# Mutating a minibinder against a Myxococcaceae metal-dependent hydrolase

The target is a metal-dependent hydrolase from Myxococcaceae, or possibly one domain of it. Its binding site consists mostly of loops that mix aromatic, proline and charged residues.

Target sequence: MHRSRAFASPLLTSLLLVATAPLAHASSTNAPSKGSPIRATSTARATKALPAIQVTWLGHAAFEVRSPGGTRLLIDPWLKENPSTPTAWKDLARFAQEKPAAILVTHAHGDHASDVPELARVTGALVVTTGEHLRAMKIPEPQQYSVNVGGGFLVGDIQVHAVPAMHSTEPGGRPLGYVLTFADGRSLYHTGDTWLFGDMSLIQELFHPDILLLATGGGRWAMGPDAAALAVRKYFRPSLIIPMHYGTFEPLSTEAQVRAAFQADRRVRFLTPGEQTAL

The starting 92-residue minibinder: MSLEELEREIDRIYLQIEDLFMQKDGAKKDGYKLASLAHRAWKEFEEGKEVDEELLKKVEEAIEKAREHVTEEYISLAERLVEKLREYNRRR

Folding the sequences together gives this model.
Amino acid sequence: MHRSRAFASPLLTSLLLVATAPLAHASSTNAPSKGSPIRATSTARATKALPAIQVTWLGHAAFEVRSPGGTRLLIDPWLKENPSTPTAWKDLARFAQEKPAAILVTHAHGDHASDVPELARVTGALVVTTGEHLRAMKIPEPQQYSVNVGGGFLVGDIQVHAVPAMHSTEPGGRPLGYVLTFADGRSLYHTGDTWLFGDMSLIQELFHPDILLLATGGGRWAMGPDAAALAVRKYFRPSLIIPMHYGTFEPLSTEAQVRAAFQADRRVRFLTPGEQTAL
Amino acid sequence: MSLEELEREIDRIYLQIEDLFMQKDGAKKDGYKLASLAHRAWKEFEEGKEVDEELLKKVEEAIEKAREHVTEEYISLAERLVEKLREYNRRR
């Protein structure tokens, strides 16, 4: 039930400046949280254990993310024909029983977006991507949430920002990555499909992502494992790196190649599709 | 066309299949299986082997299963790949 004004302008929520010490490290390390002064946070509560962020990899680039407060998102849910998606998750009707608050789509390629129209119909959820892509998918108008590169908005208790990705998309405007900022100030960056690029340093500066869902599949299409490892070393300081978009098709990098590229990095965690991971 | 030209055309056709696979057809019903079999057939060719005729028959079966679900261009490229790989087998 969405009685809140989840689509209220970020300007309204950022009008109340909160000139206080950061609420734990997360609030002071995330630029969008600094731009939301109404939510003054106190370090006096920083010592309590934070509730878990739940992440379930559904194969390839598909994820379910649940905030500590219970807000659920799907990202790039290609499932039915995804060879990496567990059988239990291929029946899209399951999402009618535990509906996401929104479906985020990074770009129009079929290995990210092909199940989105059916999921929108089954769930009634908002679909978030460029206006061009929403229209191309014929998403019902009440479910369309149009964004552009750089746009920020709330879904439940998750602040979402659409950030650049260096990839192709047609139809559908520009390819996107998504940064999710949770109420406790932690952030998660789903890169979408992308090459490494210098403005990743600005994504780090603005959002300080703690968790990377990182494309590593390579081939002729995006960063391979070595380039992805370099991107992390040059641009980001995460506490956790979750490789994705590998092994789904024969031309993509294997898990072994990704492991080799990241072998010494203890921040790397390889998920099993369908595994719910508490972070 | 020379054998060398035939070999370059086989590579070109396969790369076009890969492009459509990644852009749209791989996510469609039966599109992945067709691409996987086409890749296996092309890999045998790339390694300098005679391409297994049973594998080429499996590619043809995958073409027929995918025909109603994927683009006509993807199907046409896969059909040409099989044709050119059989020609390569005869001429190698």

All structures and outcomes here are computed rather than measured, so real binding may differ.

The binder's first helix meets target Gly110, Arg220 and Trp221, the following loop reaches target Trp78, and the second helix faces target Glu81, Phe249 and Glu250. Each variant mutates the current lead, the best binder design so far.

## Ser36 to Asn

Ser36, in the binder's second helix, only grazes target Glu250. Carrying Asn here, the design is expected to be a stronger binder, and it becomes the current lead.

Asn36 rests against Glu250 and hydrogen-bonds to its backbone, while binder Arg40 gains a salt bridge to the same glutamate. The longer amide seems to span a gap that serine cannot.

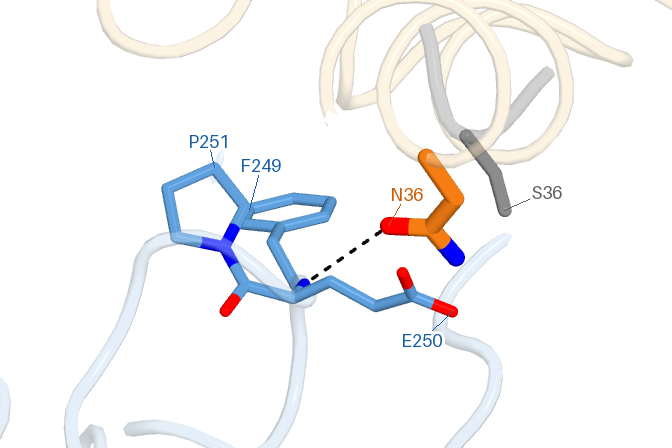
Ser36 to Asn beside target Phe249, Glu250 and Pro251, with the old side chain gray, the new one orange and target residues blue. Here and below, any dashes link polar atoms that lie close in one sampled model; the text counts only contacts that most of the models share.

## Gln23 to Ser and Tyr32 to Lys

Gln23, in the first helix, touches target His109 and shares a backbone hydrogen bond with Gly110. Tyr32, in the second, lies against target Pro83 and Phe249. Our model suggests that the pair severely hinders recognition of the target.

The binder can no longer be placed reliably. Losing the aromatic ring may matter, but either mutation could be responsible.

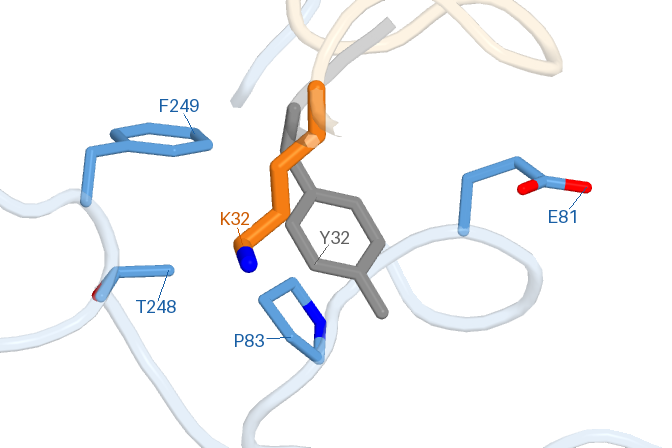
Tyr32 to Lys near target Glu81, Pro83 and Phe249.

## Ala27 to Leu and Arg40 to His

Ala27, in the binder's loop, nestles against target Trp78 and Gly110, its backbone hydrogen-bonded to Trp78. Arg40 pairs with target Glu250. Relative to the current lead, these mutations make the predicted interaction far weaker.

No dependable binding arrangement emerges. Crowding at the loop and loss of the positive charge are both plausible causes.

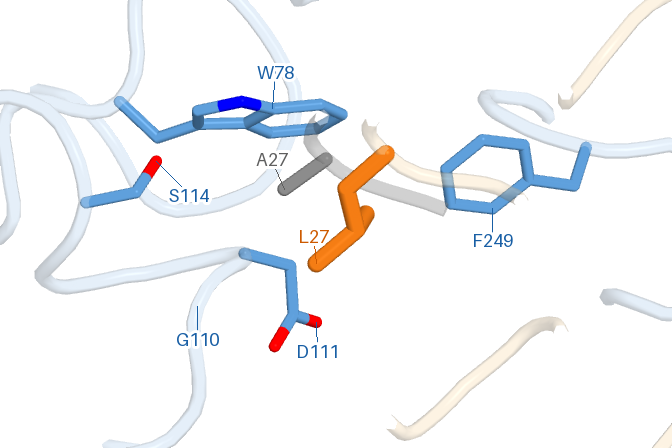
Ala27 to Leu near target Trp78, Gly110 and Asp111.

## Gln23 to Met and His39 to Phe

Gln23 contacts target His109 and Gly110, while His39, in the second helix, touches target Pro251. With both mutations, the design is predicted to be a stronger binder, and both are carried forward.

Met23 keeps the glutamine's contacts, Phe39 covers target Glu250 as well as Pro251, and binder Asp19 now meets target Trp221. Added nonpolar packing may explain the gain, though neither mutation can be credited alone.

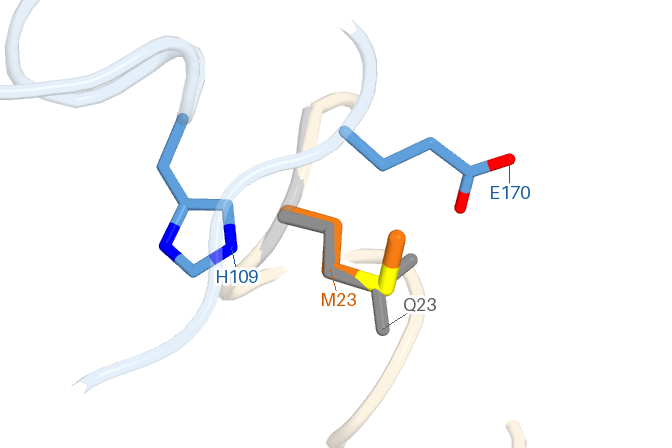
Gln23 to Met beside target His109 and Glu170.

## Phe21 to Leu and Lys29 to Glu

Phe21, in the first helix, sits against target Phe249 and Pro251. Lys29, in the second, leans on target Glu81. Our model suggests that this pair enhances recognition, so both join the current lead.

Leu21 keeps both partners. Glu29 brings a like charge near target Glu81 but hydrogen-bonds to it through its own backbone. Binder Lys28 gains a salt bridge to Glu81, and binder Tyr32 now touches target Trp78 and hydrogen-bonds to the Glu81 backbone. These gains may outweigh the repulsion.

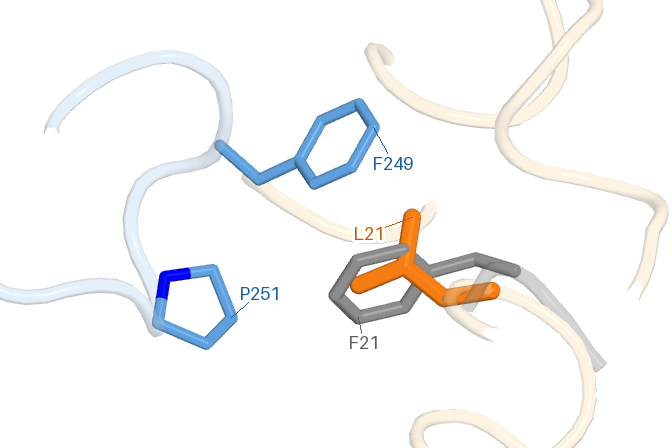
Phe21 to Leu beside target Phe249 and Pro251.

## Ala27 to Val and Phe39 to Trp

Ala27 adjoins target Trp78 and Gly110, and Phe39 covers target Glu250 and Pro251. Relative to the current lead, enlarging both weakens the modelled interaction.

Trp39 finds no new partners. Val27 reaches target Asp111 but loses the backbone hydrogen bond to Trp78. Binder Lys28 also loses its salt bridge and Tyr32 its Trp78 contact, suggesting a displaced loop.

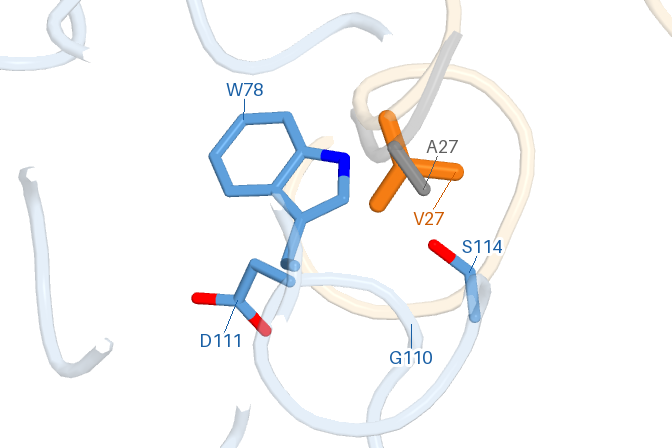
Ala27 to Val near target Trp78, Gly110 and Asp111.

## Leu21 to Phe and Phe39 to His

Leu21 touches target Phe249 and Pro251, and Phe39 touches target Glu250 and Pro251. With both starting residues restored, the design is expected to be a much weaker binder.

Phe21 trades Pro251 for target Trp221, His39 retains only Pro251, and binder Met22 leaves Phe249. Packing along this target loop appears to loosen.

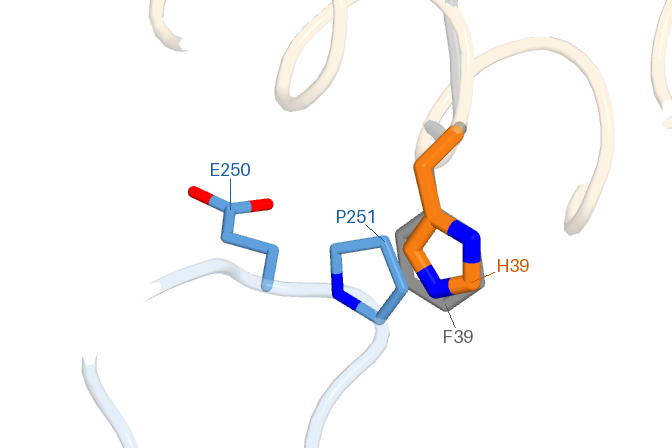
Phe39 to His beside target Glu250 and Pro251.

## Glu18 to Gln

Glu18, in the first helix, forms a salt bridge with target Arg220 and touches Trp221 and Pro251. Our model suggests that glutamine hinders recognition.

Gln18 still hydrogen-bonds to Arg220 but loses the salt bridge and the Pro251 contact. Because the side chains are similar in size, charge is the likely difference.

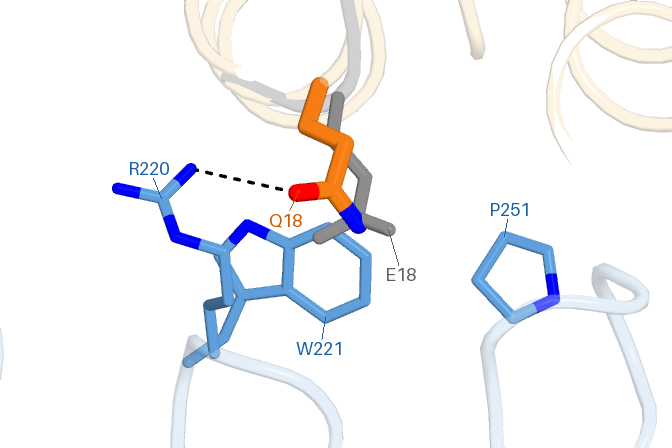
Glu18 to Gln beside target Arg220, Trp221 and Pro251.

## Tyr32 to Arg

Tyr32 lies among target Trp78, Pro83 and Phe249 and hydrogen-bonds to the Glu81 backbone. Compared with the current lead, arginine makes the predicted interaction weaker.

Arg32 keeps Pro83 and Phe249 but loses Trp78 and the hydrogen bond. A flexible, charged chain presumably suits this ring-lined patch less well than tyrosine.

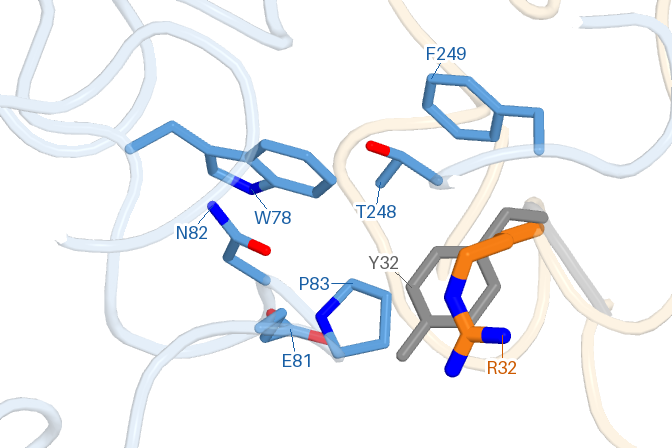
Tyr32 to Arg among target Trp78, Glu81, Pro83 and Phe249.

## Ala27 to Val

Ala27, next to target Trp78 and Gly110, now changes alone. Carrying valine, the design is predicted to be a weaker binder than the current lead.

The hydrogen bond to Trp78 and binder Lys28's salt bridge disappear again, despite new contacts with target Asp111. Valine is thus enough to cause these losses, perhaps because its branched side chain shifts the loop.

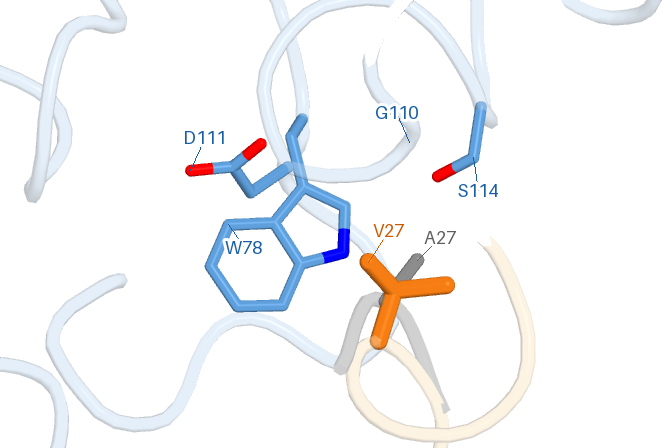
Ala27 to Val beside target Trp78, Gly110, Asp111 and Ser114.

## Leu21 to Phe and Lys28 to Ser

Leu21 rests on target Phe249 and Pro251, while Lys28, in the loop, pairs with target Glu81. Our model suggests that these mutations impair recognition.

Phe21 contacts only Phe249, which binder Met22 no longer reaches, and Ser28 scarcely meets Glu81. Poorer packing and the missing salt bridge could each contribute.

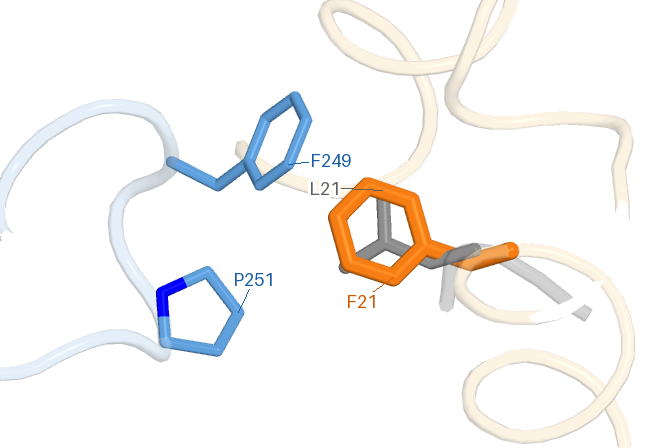
Leu21 to Phe beside target Phe249 and Pro251.

## Arg40 to Asp

Arg40, in the second helix, forms a salt bridge with target Glu250. Relative to the current lead, reversing its charge makes the computed interaction far weaker.

Asp40 puts a negative charge near Glu250, likely turning attraction into repulsion.

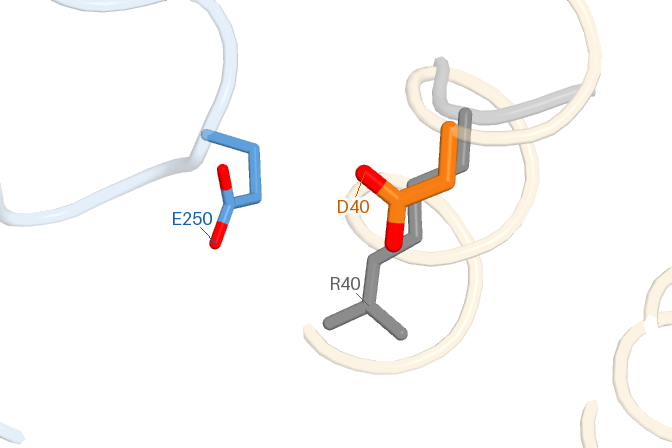
Arg40 to Asp beside target Glu250.

## Lys28 to His and Asn36 to Ile

Lys28 pairs with target Glu81, and Asn36 hydrogen-bonds to the backbone of target Glu250. Carrying both mutations, the design is expected to bind much more weakly.

His28 hardly reaches Glu81. Ile36 still touches Glu250, but its side chain cannot hydrogen-bond. Losing two polar links together may explain the large drop.

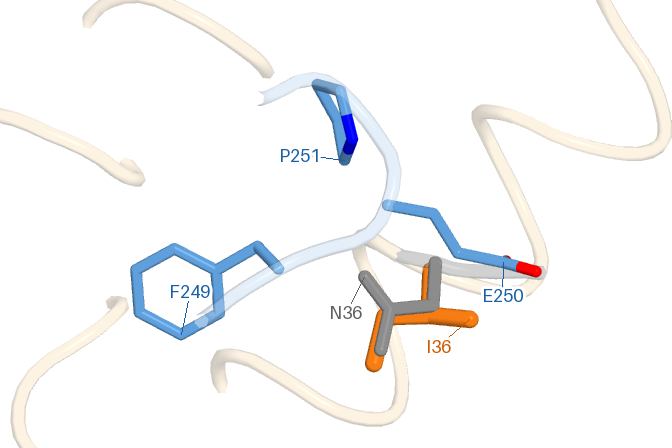
Asn36 to Ile near target Phe249, Glu250 and Pro251.

## Glu18 to Asp and Phe39 to Leu

Glu18 contacts target Arg220, Trp221 and Pro251, and Phe39 lies over target Glu250 and Pro251. Our model suggests that shrinking both greatly hinders recognition.

Asp18 keeps the salt bridge and loses only Pro251, while Leu39 retains both partners. The contacts do not fully explain so large an effect.

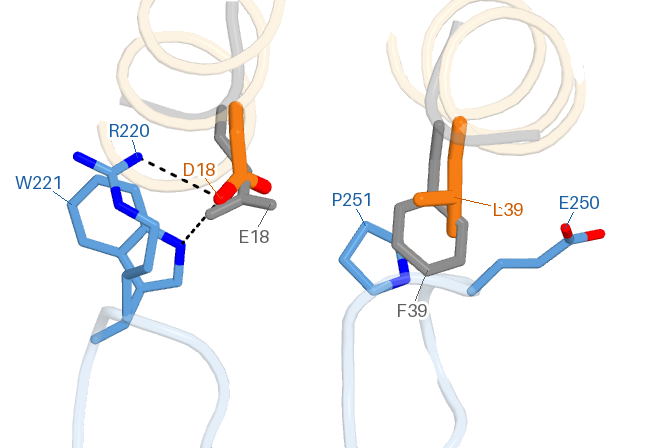
Glu18 to Asp and Phe39 to Leu with target Arg220, Trp221, Glu250 and Pro251.

## Leu21 to Ile

Leu21 fits against target Phe249 and Pro251. Relative to the current lead, its isomer is expected to weaken the interaction.

Ile21 touches target Trp221 instead, and binder Met22 loses Phe249 while gaining target His109. With size unchanged, the position of the branch seems to matter.

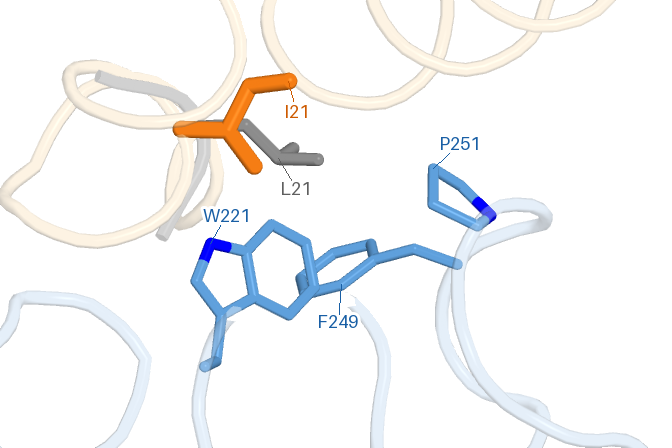
Leu21 to Ile near target Trp221, Phe249 and Pro251.

## What this target wants from a binder

The best design combines Phe21 to Leu, Gln23 to Met, Lys29 to Glu, Ser36 to Asn and His39 to Phe. It is predicted to bind far better than the start, with a confidently modelled interface.

Final sequence: MSLEELEREIDRIYLQIEDLLMMKDGAKEDGYKLANLAFRAWKEFEEGKEVDEELLKKVEEAIEKAREHVTEEYISLAERLVEKLREYNRRR

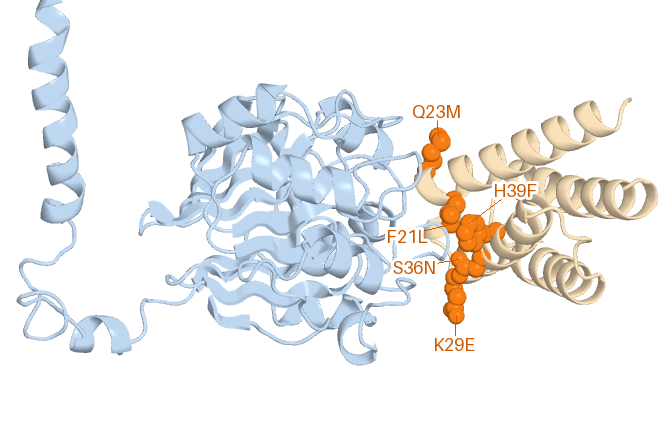
The final complex, with the target pale blue, the binder pale orange and mutated side chains as orange spheres.

In the binder's first helix, the predictions favor glutamate at 18 for target Arg220, leucine at 21 for target Phe249 and Pro251, and methionines at 22 and 23 against target Trp221 and His109, respectively. In the loop, they favor a small alanine at 27 beside target Trp78 and lysine at 28 for target Glu81. In the second helix, they favor tyrosine at 32 among the target's rings, with Asn36, Phe39 and Arg40 offering target Glu250 a hydrogen bond, packing and a positive charge. Position 22 is never varied, and the preferences at 23, 28, 29 and 39 rest only on paired mutations.

The predictions argue against extra bulk at binder position 27, isoleucine or probably phenylalanine at 21, a neutral amide at 18, a basic chain at 32 and, especially, an acid at 40.